Mutations in a nanobody directed at a Helicobacter pullorum protein

The target is an adenylyltransferase SoFic-like C-terminal domain-containing protein from Helicobacter pullorum, and the sequence used may be a single domain of it. The site is largely helical, with neighbouring loop and strand residues, and mixes charged side chains with nonpolar ones. The binder is a nanobody of 119 residues. All structures and binding outcomes here come from computation, not experiment.

Target sequence: MHDDTIALITFYSIKKMLESLSNKDIKEAMNNYSETLKDNTKIYSKDLIDTLFAYPYTKIESLEKTLQITRQTSSKYLKICEELKLLECVNVQKKEILYQCKAF

Starting nanobody: QVQLVESGGGLVQPGGSLRLSCAASGSIDGLLTMGWYRQAPGEQRESVASMIDDDFITYADSVKGRFTISRDNAKNTVALQMNSLKPEDTAVYYCHAELLDDYGYEDYWGQGTQVTVSS

Structure prediction before any mutation:
């Protein structure tokens, strides 16, 4: 599969995922994630939830920047969310760790 | 470049207790998760208990209420207190550590310690 074909398939997948969710569905998922984090962890914040739902994928650097926290703390937060089944780690080859909300 | 040194396994009767301990040393910057897995003969290795930093603990359903994980981040040690042991707990127990470095997550394993529960 050529690089252009893989990139096009990836864009279609992201576009289709975004189009399949209504604003109401996104709001409901955000509320569910918020309650899960409040009930089971000490890491909840509105900024965390907003960051996870801002794009189809979240990087460790995304939380570092938006929450102004260390890389260690960002990875801790994302791992906790993965253990709670809120995120799925999607390893892209070499040097990039991506997390995807399971609501998407 | 990370060493995990385990101790505390052995033979015990059903209903008994054991305490496992594991110390991490070496290039441990970025140490994130420490925990315990076990593997019985002919079975897949399964998670028993894990601790992300000192804030988040997960247990396998089969050990909840009987096992307690604890972690001393100053000494980079993790311990597993195993109470009310059952024959089904017989397995090799492995210390596990997960670190984040520049290339992603790296997993390290101890050599394992045998726990045998027999009547």
């Amino acid at each position: 599969m050529h690089d252009d074909t893989i990139a096009l398939i990836t864009f279609y997948s992201i576009k289709k995922m975004l189009e399949s969710l209504s604003n109401k569905d996104i709001k409901e998922a955000m509320n569910n994630y918020s309650e899960t984090l409040k009930d089971n962890t000490k890491i909840y914040s509105k900024d965390l939830i907003d960051t996870l739902f801002a794009y189809p994928y979240t990087k460790i650097e995304s939380l570092e920047k938006t929450l102004q926290i260390t890389r260690q703390t960002s990875s801790k937060y994302l791992k906790i969310c993965e253990e709670l089944k809120l995120l799925e780690c999607v390893n892209v080859q070499k040097k990039e760790i991506l997390y995807q909300c399971k609501a998407f | 470049q990370v060493q995990l040194v385990e101790s505390g396994g052995g033979l015990v009767q059903p209903g008994g207790s054991l305490r496992l301990s594991c110390a991490a040393s070496g290039s441990i910057d970025g140490l994130l998760t420490m925990g315990w897995y076990r593997q019985a003969p002919g079975e897949q290795r399964e998670s028993v208990a894990s601790m992300i930093d000192d804030d988040f603990i997960t247990y396998a359903d089969s050990v909840k209420g009987r096992f307690t994980i604890s972690r001393d981040n100053a000494k980079n040690t993790v311990a597993l207190q195993m109470n009310s042991l059952k024959p089904e707990d017989t397995a090799v127990y492995y210390c596990h550590a997960e670190l984040l470095d520049d290339y992603g997550y790296e997993d390290y394993w101890g050599q394992g310690t045998q726990v045998t529960v027999s009547s």

Numbering runs sequentially along each chain and follows no antibody scheme. Each round mutates the incumbent, the best design so far, and is judged against it. CDR1, CDR2 and CDR3 are the nanobody's three binding loops.

Round 1 introduces F56G in CDR2, where the phenylalanine rests against target T41, I80, E83 and L84. The mutation appears highly detrimental to predicted binding, and the starting design stays. The variant cannot be placed reliably on the target. Glycine has no side chain, so the likely cause is the loss of a large ring covering a partly hydrophobic patch.

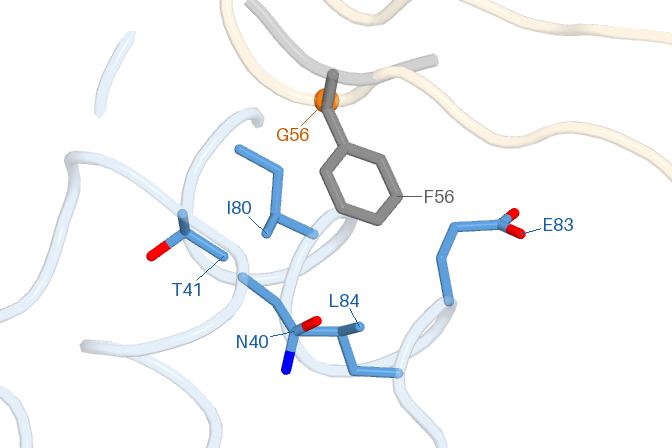
F56G beside target T41, I80, E83 and L84, with the old side chain gray, the new one orange and target residues blue. Each close-up shows one of several predicted models, with close polar atoms joined by dashes; the text goes by what most predictions agree on, which may be fewer bonds.

Round 2 pairs G104I and Y105L in CDR3. The glycine only grazes target I97, while the tyrosine lies against target K79 and I97 and hydrogen-bonds to target Y99. When both are introduced, the modelled complex is much tighter, and this variant becomes the incumbent. I104 now meets target K95, and L105 keeps only the I97 contact. Elsewhere, the G30 backbone hydrogen-bonds to target Q72, D102 forms a salt bridge with target R71, L100 trades target I60 for S75, and Y103 leaves target K95. Two aliphatic side chains may seat the loop better, but their contributions cannot be separated.

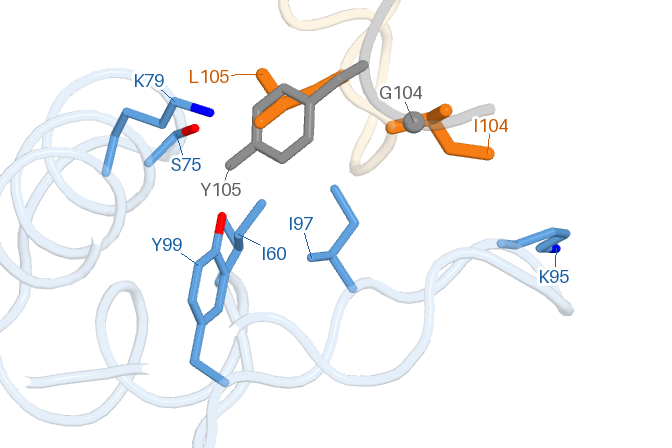
G104I and Y105L with target K79, K95, I97 and Y99.

Round 3 makes G30Y in CDR1, replacing the glycine whose backbone bonds to target Q72. Predicted affinity rises, and the mutation is carried forward with G104I and Y105L. The tyrosine lies against Q72, and binder L31 loses its own backbone bond to that residue. Binder D29 gains a salt bridge with target R71, while D102 switches from a salt bridge to a backbone hydrogen bond with the same arginine. The gain plausibly reflects the added ring surface and this rearrangement.

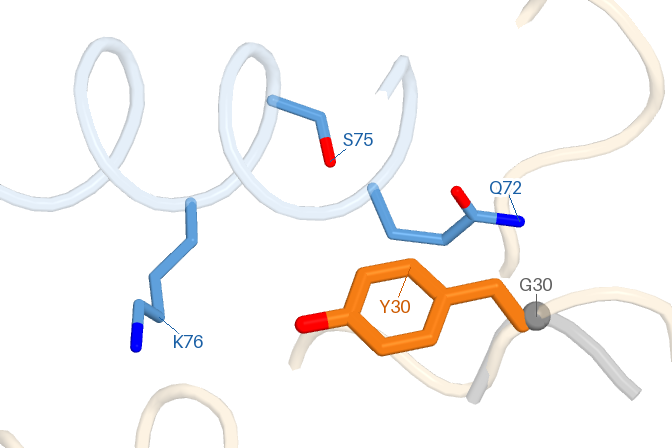
G30Y with target Q72, S75 and K76.

Round 4 combines Y30Q and L105R, altering the residues that cover target Q72 and I97. Against the incumbent, the pair is predicted to give a far poorer binder and is dropped. Q30 only brushes target R71. R105 reaches target E82 through a salt bridge and touches target C89 and I97, but also brings its positive charge near target K79. The nanobody shifts, with D55 leaving target K76 for K42 and D29 losing target R71. Repulsion and the missing ring may both contribute.

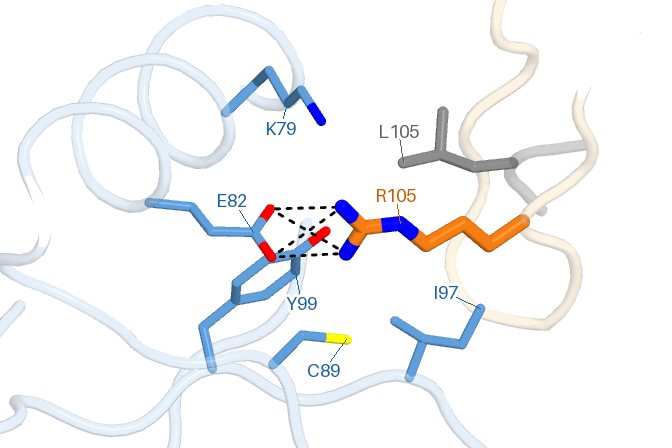
L105R with target K79, E82, C89 and I97.

Round 5 tests L32K in CDR1 with L100P in CDR3. L32 sits against target S75, K76 and K79, and L100 against target R71 and S75. Together the mutations appear severely detrimental to computed binding. No dependable binding geometry emerges. A lysine between two target lysines should be repelled, and proline could distort CDR3, so either might be responsible.

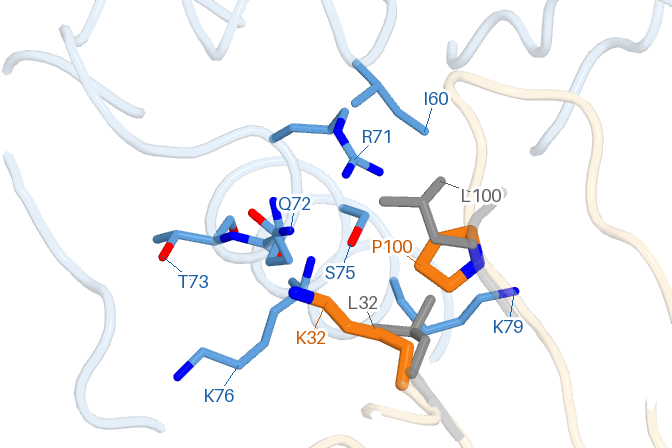
L32K and L100P, laid onto the incumbent's pose, with target R71, S75, K76 and K79.

Round 6 applies Y30Q alone, removing the ring from target Q72. With this mutation the predicted complex is weaker. Glutamine makes only marginal contact with Q72, the D29 salt bridge to target R71 disappears, and F56 loses target E83. Binder L31 and D102 revert to their earlier interactions, which suggests that tyrosine supports the newer arrangement. The decline is smaller than in round 4, implying that L105R adds a cost there.

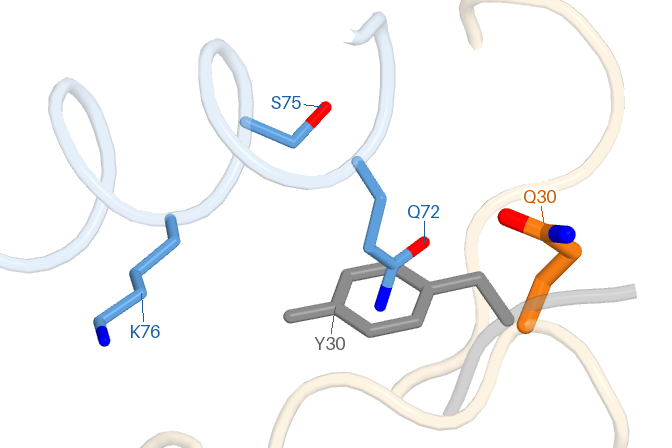
Y30Q with target Q72, S75 and K76.

Round 7 introduces D55L in CDR2, where the aspartate forms a salt bridge with target K76. Computed affinity falls. Leucine finds no stable partner on the target. The charge pair therefore seems useful, even though binder D53 engages the same lysine.

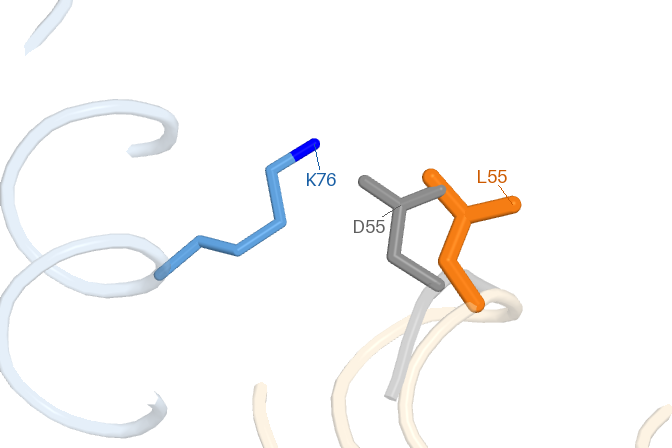
D55L with target K76.

Round 8 combines E98R and Y103S in CDR3. E98 forms a salt bridge with target K79. In the incumbent, Y103 lies against target I60, E61, E64 and R71 and hydrogen-bonds to E64. The pair is predicted to leave a much poorer binder. R98 puts a like charge beside K79, S103 scarcely reaches R71, and binder D29 and D102 lose their bonds to that arginine. Charge reversal and lost aromatic packing are both credible causes.

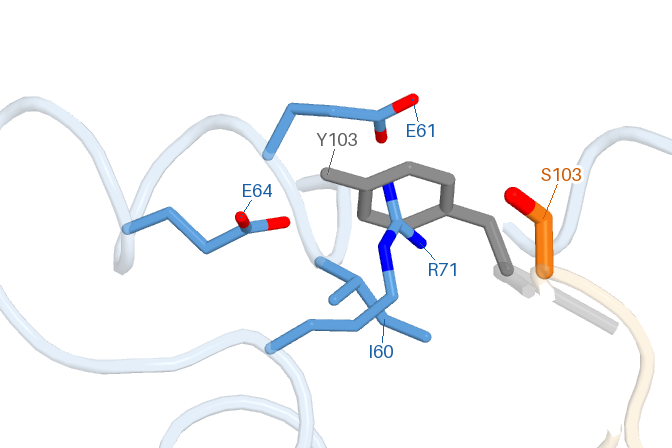
Y103S with target I60, E61, E64 and R71.

Round 9 makes D102W, at a CDR3 residue whose backbone hydrogen-bonds to target R71. The mutation appears inconsequential for predicted binding, and the incumbent is retained. Tryptophan preserves the bond and adds packing against R71. A backbone interaction can survive a change of side chain, which probably explains the tolerance, though the extra contact brings no evident benefit.

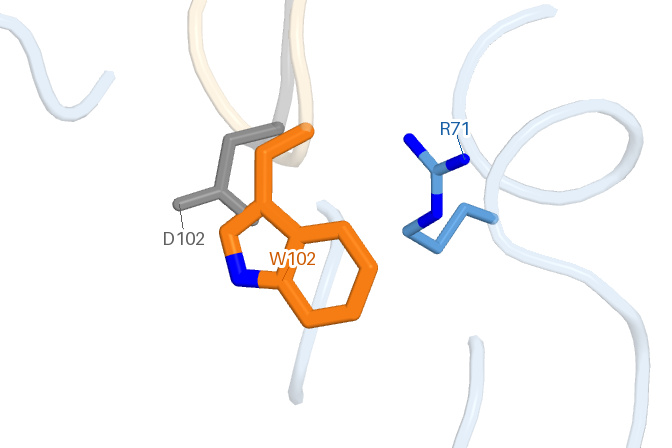
D102W with target R71.

Round 10 joins D29S to Y30Q in CDR1, changing the residues that pair with target R71 and cover target Q72. When both are present, the modelled complex is weaker. S29 has no lasting target contact, Q30 hardly meets Q72, and D102 resumes its salt bridge with R71. The result resembles Y30Q alone, which already breaks the D29 bridge, so it says little about the aspartate's own value.

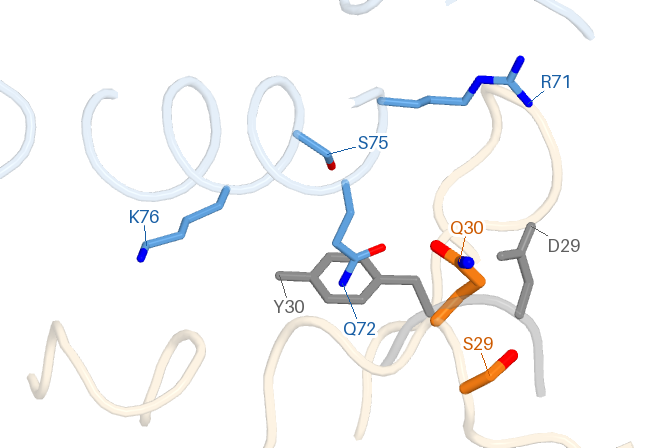
D29S and Y30Q with target R71 and Q72.

Round 11 pairs D102R with L105I, at the backbone bond to target R71 and the nonpolar contact with target I97. Predicted affinity is essentially flat, and neither mutation is kept. R102 retains the backbone bond despite the reversed charge, while I105 touches target I60 as well as I97. This fits a permissive position 102 and room for either aliphatic isomer at 105, although offsetting effects are possible.

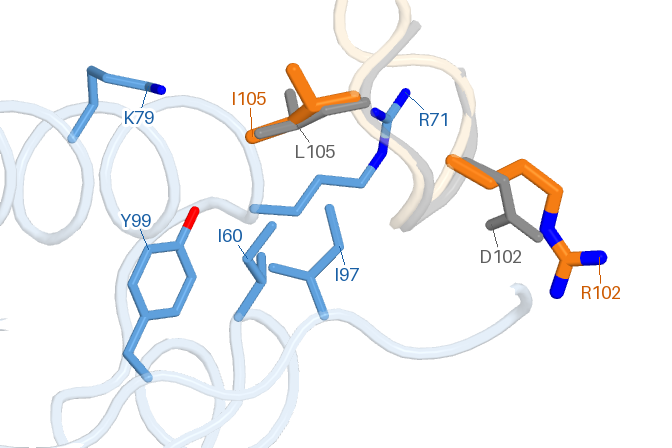
D102R and L105I with target I60, R71 and I97.

Round 12 tests Y30F with Y103N, changing the tyrosine on target Q72 and the one spanning target I60, E61, E64 and R71. Relative to the incumbent, the variant is expected to bind far more poorly. F30 still covers Q72, whereas N103 only skims target R71, K95 and I97, and binder L100 loses target S75. The contacts point toward position 103 as the main cause, but neither mutation is tested alone.

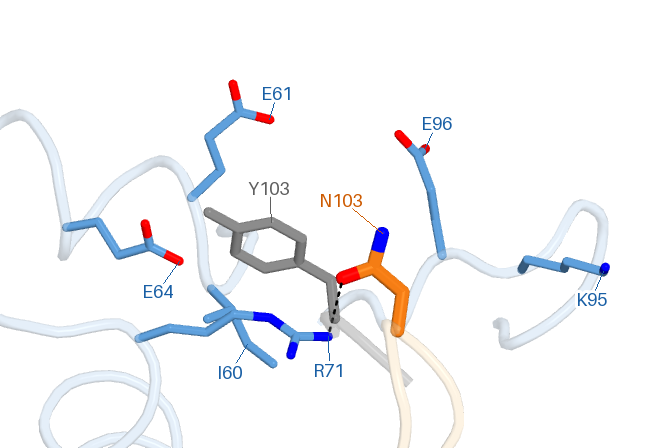
Y103N with target I60, E61, E64 and R71.

Round 13 places Y30H at the contact with target Q72. The mutation appears detrimental to modelled binding. Histidine bonds to Q72 through its backbone instead of lying against it. Target R71 again exchanges D29 for D102 as its salt-bridge partner and gains a hydrogen bond from binder Y103. A smaller, more polar ring seems an inadequate substitute for tyrosine.

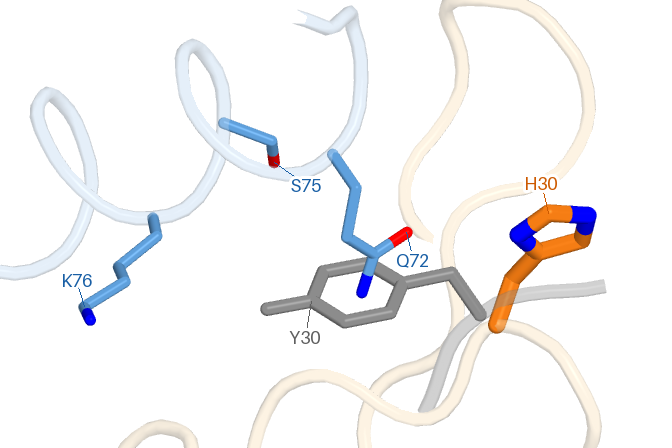
Y30H with target Q72, S75 and K76.

Round 14 combines Y30N and E98R, replacing the ring on target Q72 and the acid paired with target K79. With both introduced, the predicted complex is much weaker. The variant has no well-defined position on the target. As in round 8, repulsion between R98 and K79 is a reasonable suspect, here alongside the loss of Y30.

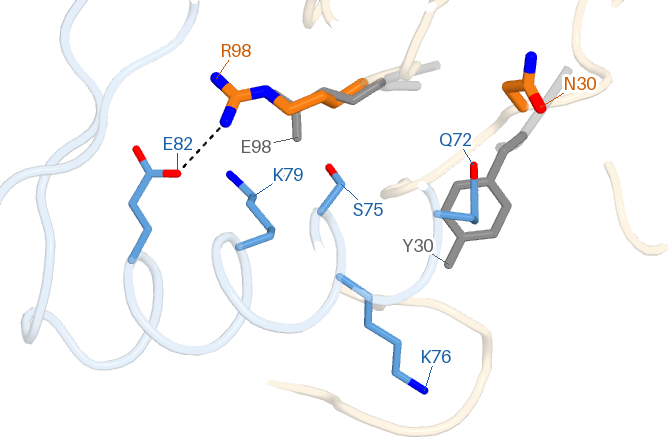
Y30N and E98R with target Q72 and K79.

Round 15 introduces I52D in CDR2, where isoleucine nestles against target K79 and I80. Computed affinity drops sharply, and no reliable placement is found. Despite the nearby lysines, this position apparently needs nonpolar surface, perhaps because burying a carboxylate against I80 is costly.

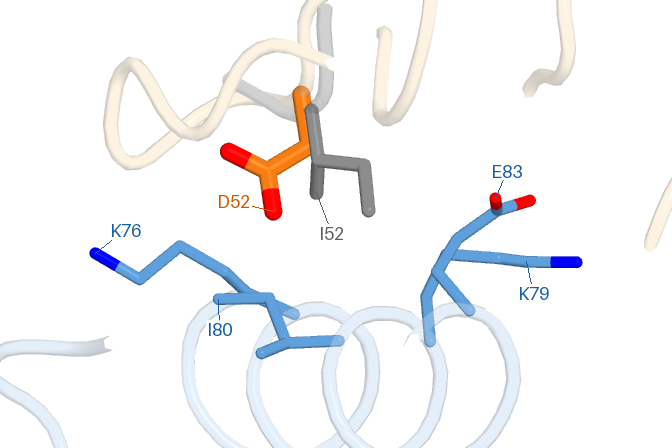
I52D, laid onto the incumbent's pose, with target K76, K79, I80 and E83.

Round 16 makes T33Y in CDR1, where threonine lightly touches target K79. The mutation is predicted to leave binding about unchanged and is not adopted. Tyrosine lies more fully against K79, but L100 loses target S75 and I104 loses target K95. The gain and losses may cancel.

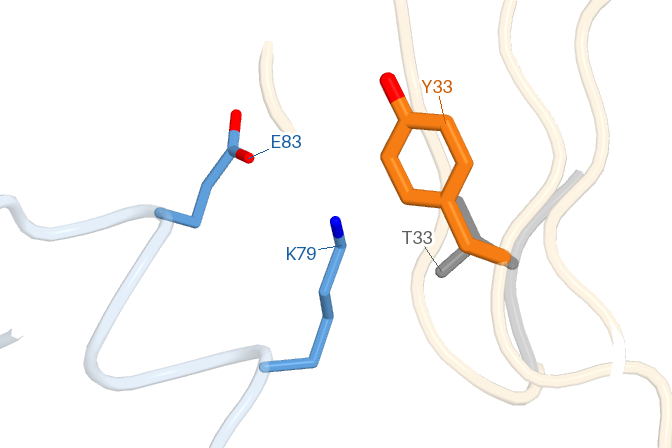
T33Y with target K79 and E83.

Round 17 pairs Y30P with I52V, altering the contacts with target Q72 and with target K79 and I80. The pair appears detrimental to predicted binding. P30 makes little contact with Q72, and the D29 salt bridge is lost, while V52 keeps both contacts and adds target K76. The pattern resembles Y30Q, so the missing tyrosine could suffice to explain it, leaving valine's effect unresolved.

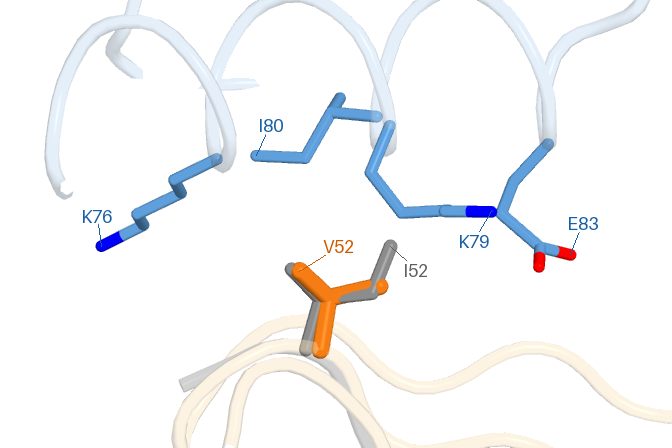
I52V with target K76, K79 and I80.

The best design overall is the round 3 variant, carrying G30Y, G104I and Y105L. It is predicted to bind far better than the starting nanobody, with moderate confidence in the modelled interface.

Final nanobody: QVQLVESGGGLVQPGGSLRLSCAASGSIDYLLTMGWYRQAPGEQRESVASMIDDDFITYADSVKGRFTISRDNAKNTVALQMNSLKPEDTAVYYCHAELLDDYILEDYWGQGTQVTVSS

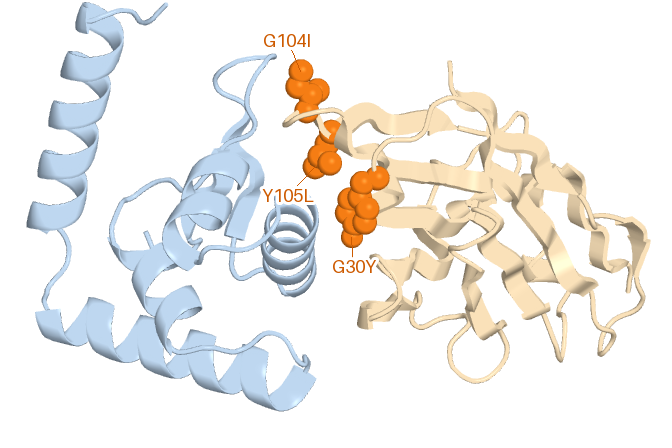
The final complex, with the target pale blue, the binder pale orange and side chains that differ from the start as orange spheres.

The predictions favor a binder that combines nonpolar packing with acids facing the target's basic residues. Single mutations support a large hydrophobic residue at binder position 56 and a nonpolar one at 52, both near target I80, along with tyrosine at 30 on target Q72 and an acid at 55 for target K76. Paired mutations suggest, less directly, keeping E98 opposite target K79, Y103 beside target I60 and E64, leucines at 32 and 100, and aliphatic residues at 104 and 105 against target K95 and I97. Positions 33 and 102 tolerate the replacements tried without predicted gain. The models argue against stripping the aromatic side chains, putting an acid at 52, or bringing positive charge close to target K76 and K79.